Mutations in a nanobody designed against a PqqD family chaperone

The target is the lasso peptide biosynthesis PqqD family chaperone of Amycolatopsis anabasis.

Target sequence: MSPHLRPDIATTHTEHGTVLLDGRTGRYYQLNPTGTRILHALESGHTPAQIATQLADLHHLDPDRARRDVDAITTRLHTANLLEDP

Starting nanobody, numbered sequentially along the chain: QVQLQESGGGLVQAGGSLRLSCAASGNIFSSYEIGWYRQAPGKERELVAGIIGYFMFEYADSVKGRFTISRDNAKNTVYLQMNSLKPEDTAVYYCAVIEFTGSGDRPLGDYWGQGTQVTVSS

All structures and effects on binding described here are computational predictions rather than measurements.

The first variant carries F55S in CDR2. Binder F55 lies against target N32, T34, G35, I38, D69 and I73, and its backbone hydrogen-bonds to that of N32. When F55S is introduced, the complex is predicted to be tighter. The serine keeps the backbone pairing and the contact with T34, and adds hydrogen bonds to N32 and D69. The backbone of binder Y54 switches from N32 to D69, and that of binder F29 reaches target R68. A small hydroxyl group probably suits these polar partners better than a phenyl ring does. This variant becomes the baseline.

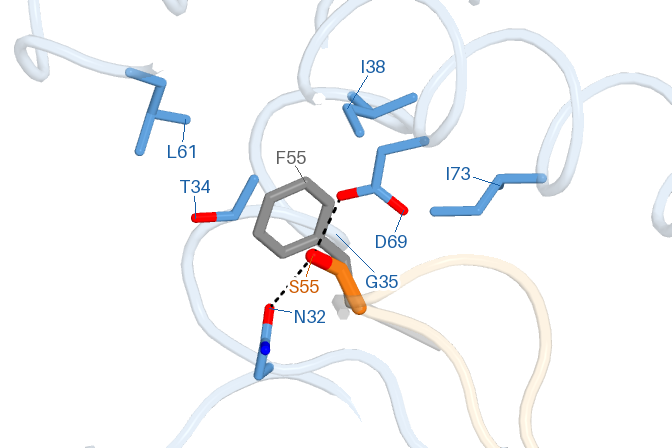
F55S, with the old side chain in gray, the new one in orange and target residues, including N32, T34 and D69, in blue. The close-ups each come from a single predicted structure, whose polar contacts are dashed; the description keeps to bonds found in a majority of the models.

S103G alters a CDR3 serine that has no persistent contact with the target. Under S103G, predicted affinity holds roughly steady, and the baseline is kept. The glycine finds no partner either. The backbone hydrogen bond from binder F29 to target R68 disappears, which suggests that it contributes little.

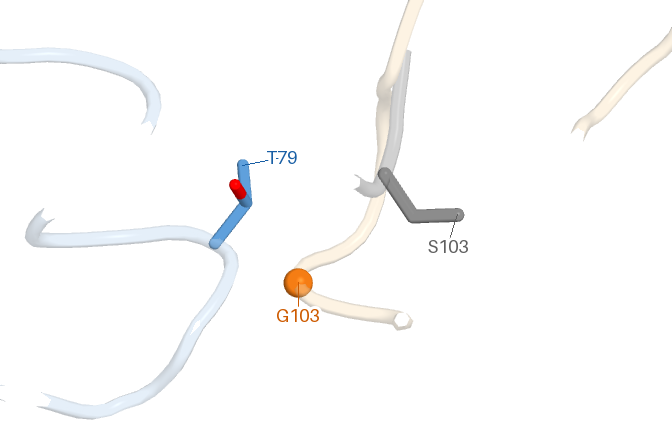
S103G and target T79, with the old binder superimposed on the new pose.

Y54F removes the hydroxyl from a CDR2 tyrosine that rests on R65, R68 and D69 of a target helix and hydrogen-bonds to D69 through its backbone. The mutation largely spares predicted affinity and is not adopted. Phenylalanine reproduces all of these contacts, so the hydroxyl appears dispensable.

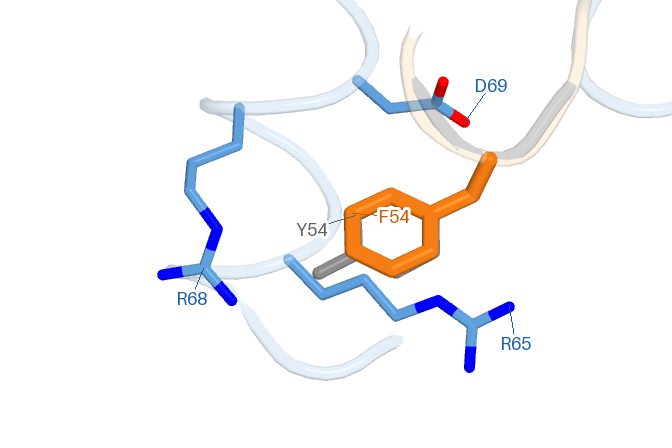
Y54F beside target R65, R68 and D69.

S30P changes a CDR1 serine whose backbone hydrogen-bonds to target R68. For the S30P variant, computed affinity stays about level with the baseline, which remains in place. Proline leans against R68 without that hydrogen bond, and binder F29 also loses its bond to R68. The way CDR1 meets this arginine seems to matter little.

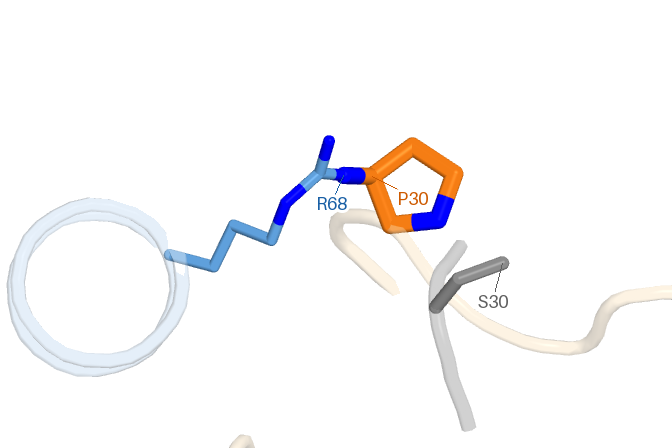
S30P beside target R68.

G104P replaces a CDR3 glycine that forms no lasting target contact. Given G104P, the model would expect essentially unaltered binding, and the glycine is retained. The proline also stays clear of the target, and the bond between binder F29 and target R68 is again absent. The loop apparently tolerates a more restricted backbone here without profiting from it.

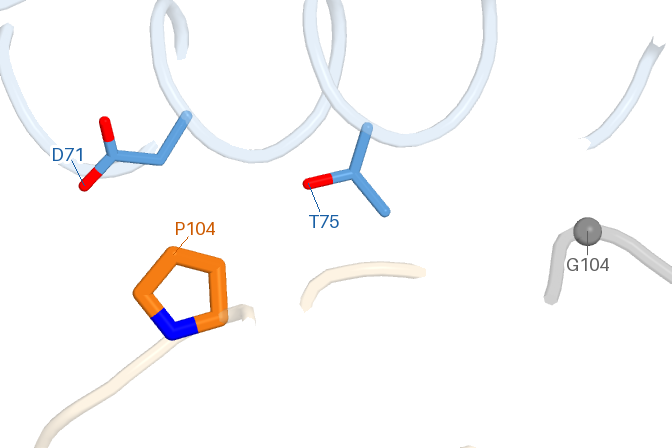
G104P with target D71 and T75, the old binder being overlaid on the new pose.

G53N adds a side chain to a CDR2 position that only grazes target D69 and A72. When G53N is introduced, the modelled complex is much weaker, and the mutation is discarded. The asparagine contacts D69 and A72 and hydrogen-bonds to D69 and the backbone of R68, but the backbone of binder S55 loses its bond to D69. One plausible reading is that glycine lets the loop sit close to the target helix, and that the added bonds do not repay disturbing this fit.

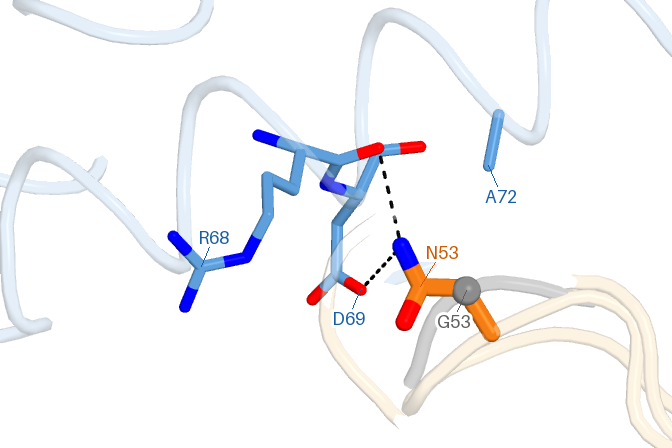
G53N among target R68, D69 and A72.

M56S shortens a CDR2 methionine that nestles between Y29 and L31 on a target strand and I73 on a target helix. Under M56S, predicted affinity goes down sharply, so the baseline stands. The variant cannot be placed on the target reliably, and no new contacts can be assigned. A short polar side chain would presumably leave this hydrophobic pocket unfilled.

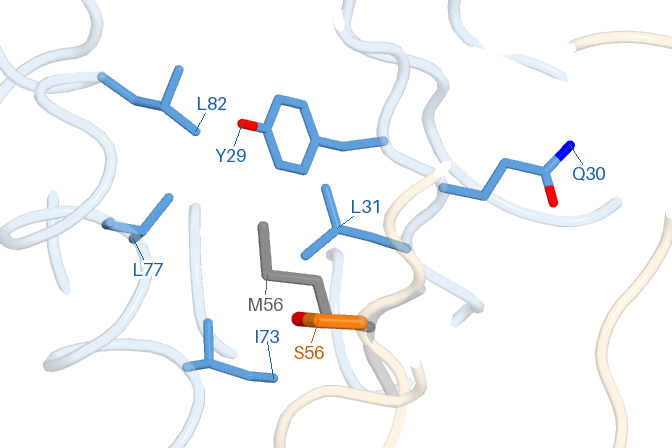
M56S superimposed on the earlier design's pose, with target residues including Y29, L31 and I73.

Y54W enlarges the binder ring that lies along target R65, R68 and D69. This mutation leaves predicted affinity about the same and is not carried forward. Tryptophan touches the same residues, and its backbone bonds to target N32 as well as D69. Tyrosine, phenylalanine and tryptophan thus appear interchangeable, although these variants do not show whether a ring is required.

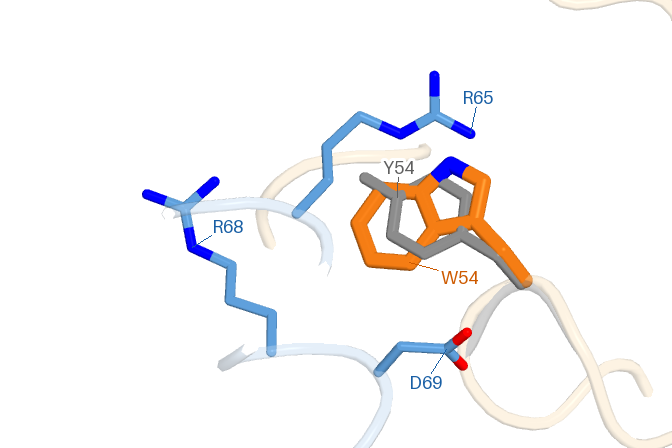
Y54W beside target R65, R68 and D69.

M56R puts a long, charged side chain in place of the methionine that contacts target Y29, L31 and I73. For the M56R variant, predicted affinity falls far below the baseline, and methionine is kept. As with serine, no dependable binding orientation emerges. Length alone is apparently insufficient, probably because a positive charge is costly to bury among nonpolar residues and close to target R76.

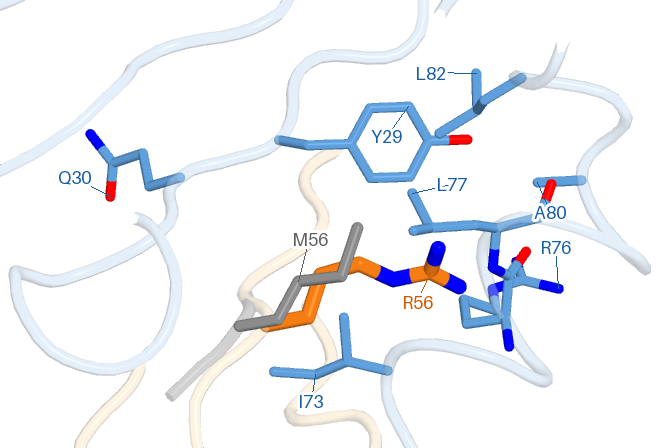
M56R overlaid on the earlier design's pose, with target residues including Y29, I73, R76 and L77.

M56L substitutes a branched hydrophobic residue for the same methionine, between target Y29, L31 and I73. Given M56L, the model would expect diminished binding, though the loss is smaller than with serine or arginine. The baseline is unchanged. Leucine keeps these contacts and also reaches target R76, so the contacts alone do not explain the decline. The pocket may need both nonpolar character and the flexible, unbranched shape of methionine.

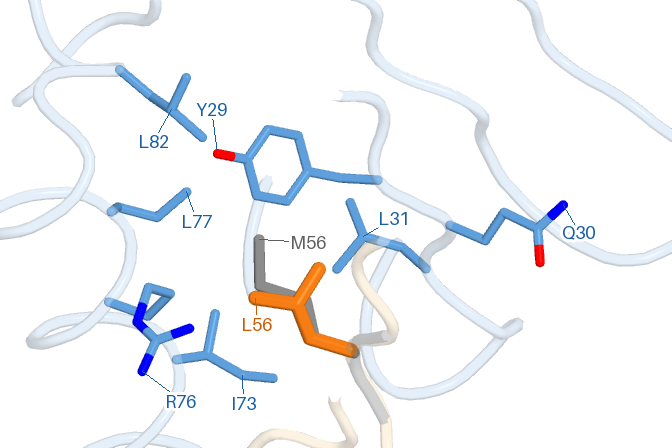
M56L surrounded by target residues including Y29, L31, I73 and R76.

G104Q places a polar side chain on the CDR3 glycine, which has no regular partner on the target. When G104Q is introduced, the predicted complex is about as tight as before, and the mutation is set aside. Glutamine, like proline, establishes no stable contact, so this position probably lies outside the binding surface.

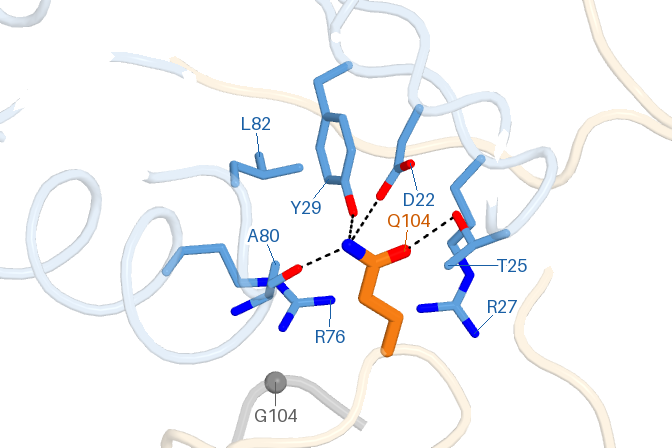
G104Q with target residues including R27, Y29 and R76, the old binder being superimposed on the new pose.

S55Y replaces the binder serine that hydrogen-bonds to target N32 and D69 and touches T34. Under S55Y, computed affinity goes down steeply, and serine is retained. Tyrosine recovers the contacts of the original phenylalanine and still bonds to D69, but the side-chain bond to N32 is gone, as are the backbone bonds from binder positions 54 and 55 to D69. The ring probably holds the loop away from D69, so a hydroxyl is useful only on a short side chain.

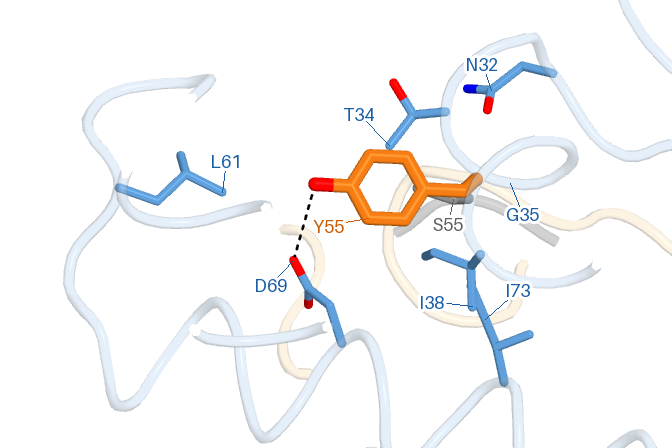
S55Y among target residues including N32, T34, I38, D69 and I73.

S31G removes a CDR1 side chain that only brushes target R68. The S31G mutation has little effect on predicted affinity and is not kept. Glycine has no consistent target contact, in keeping with a minor role for the serine.

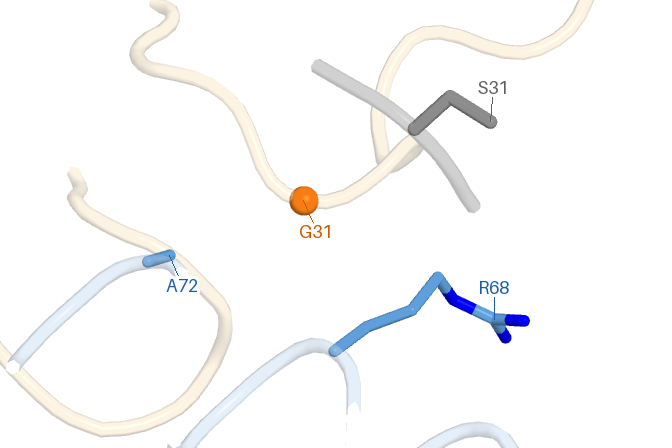
S31G with target R68 and A72, the old binder being overlaid on the new pose.

E33Y exchanges an acidic CDR1 residue, in marginal contact with target R68 and A72, for an aromatic one. For the E33Y variant, predicted affinity relative to the baseline rises. The tyrosine itself only skims target R76, while binder F100 in CDR3 gains a contact with target T79. The direct contacts explain little, and the benefit may come from repositioning F100 or from removing a poorly paired charge near the interface. E33Y joins F55S in the baseline.

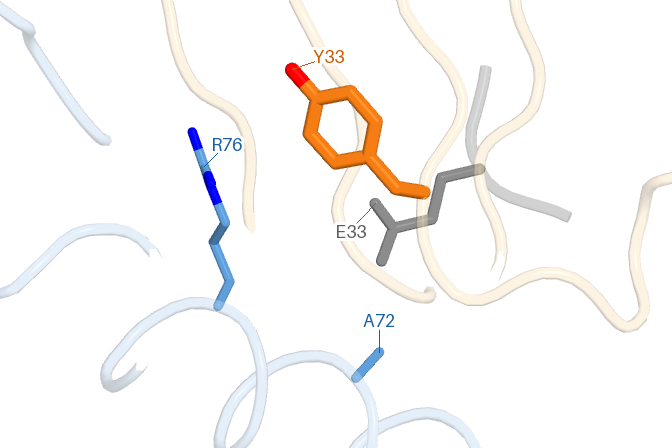
E33Y beside target A72 and R76.

S55G, made on this new baseline, removes the binder side chain that hydrogen-bonds to target N32 and D69 next to T34. Given S55G, the model would expect greatly diminished binding, and serine stays. Glycine preserves only the backbone pairing with N32. Small size is therefore not enough. Taken with phenylalanine and tyrosine, the result suggests that the position needs a compact side chain that can also form hydrogen bonds.

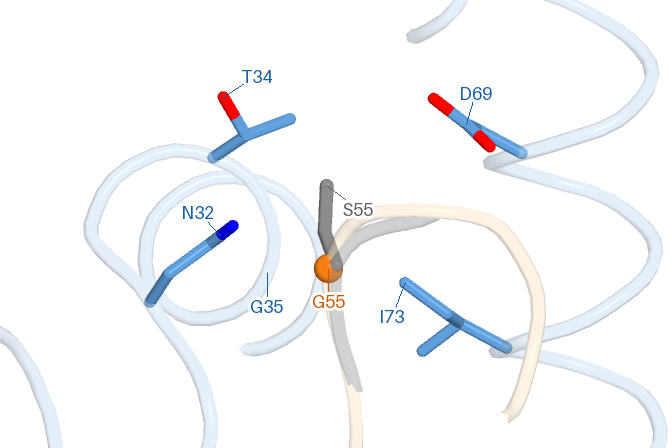
S55G among target N32, T34, G35, D69 and I73.

S30D introduces a negative charge at a CDR1 serine that, in the current baseline, lightly touches target R68. When S30D is introduced, the complex is predicted to be little different, and the baseline is kept. The aspartate lies against R68 and forms a salt bridge with it. A charge pair at the edge of an interface may gain little over the same groups interacting with water.

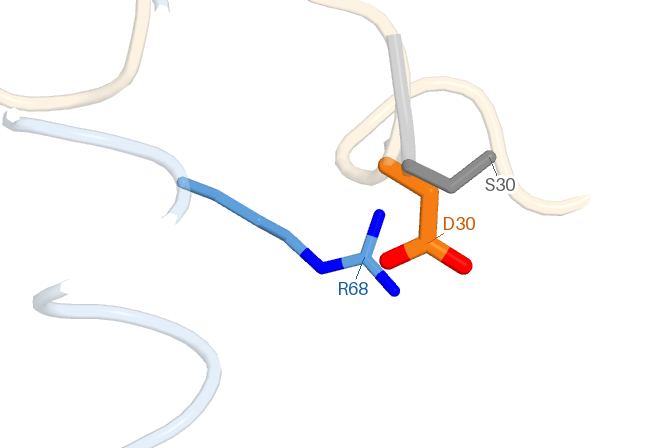
S30D beside target R68.

The best design overall carries F55S and E33Y. It is predicted to bind much better than the starting nanobody, and its interface is modelled with confidence.

Final sequence: QVQLQESGGGLVQAGGSLRLSCAASGNIFSSYYIGWYRQAPGKERELVAGIIGYSMFEYADSVKGRFTISRDNAKNTVYLQMNSLKPEDTAVYYCAVIEFTGSGDRPLGDYWGQGTQVTVSS

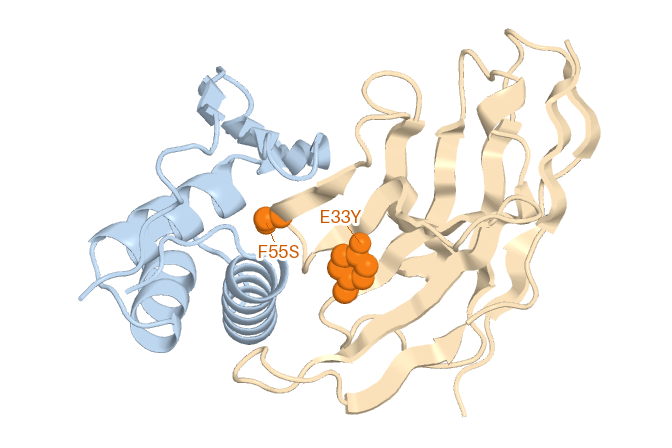
The whole final complex, with the target in pale blue, the binder in pale orange and the side chains changed from the start, Y33 and S55, as orange spheres.

The predictions favor a binder that pairs its backbone with the edge of a target strand while fitting closely against the adjacent helix. CDR2 carries most of this interface, with binder S55, F57 and Y59 bonding to the backbones of target N32, Q30 and Y28, respectively. The side-chain preferences are clearest at binder positions 53 to 56. Position 53 favors glycine over asparagine, and position 54 accepts any of the aromatic residues tried. Position 55 favors serine, which can hydrogen-bond to target N32 and D69. Position 56 favors methionine in the pocket formed by target Y29, L31 and I73. In CDR1, tyrosine is preferred to glutamate at position 33, possibly for indirect reasons.

In the final model, binder I52 also rests on target A72, I73 and R76, binder E58 forms a salt bridge with R76, binder Y32 meets D71 and A72, and binder F100 meets T79. Framework residues L47, D61 and K64 touch target R27, G26 and Y28, respectively. None of these binder positions is mutated here, so their preferences remain untested.

The predictions argue against an aromatic ring or glycine at binder position 55, added bulk such as asparagine at 53, and polar or charged residues at 56, where even leucine carries a cost. The mutations tried at 30, 31, 103 and 104 offer no clear benefit. Additional contacts do not by themselves improve predicted binding, and this target appears to favor side chains that preserve the close fit of CDR2 against N32 and D69 while filling the neighboring hydrophobic pocket.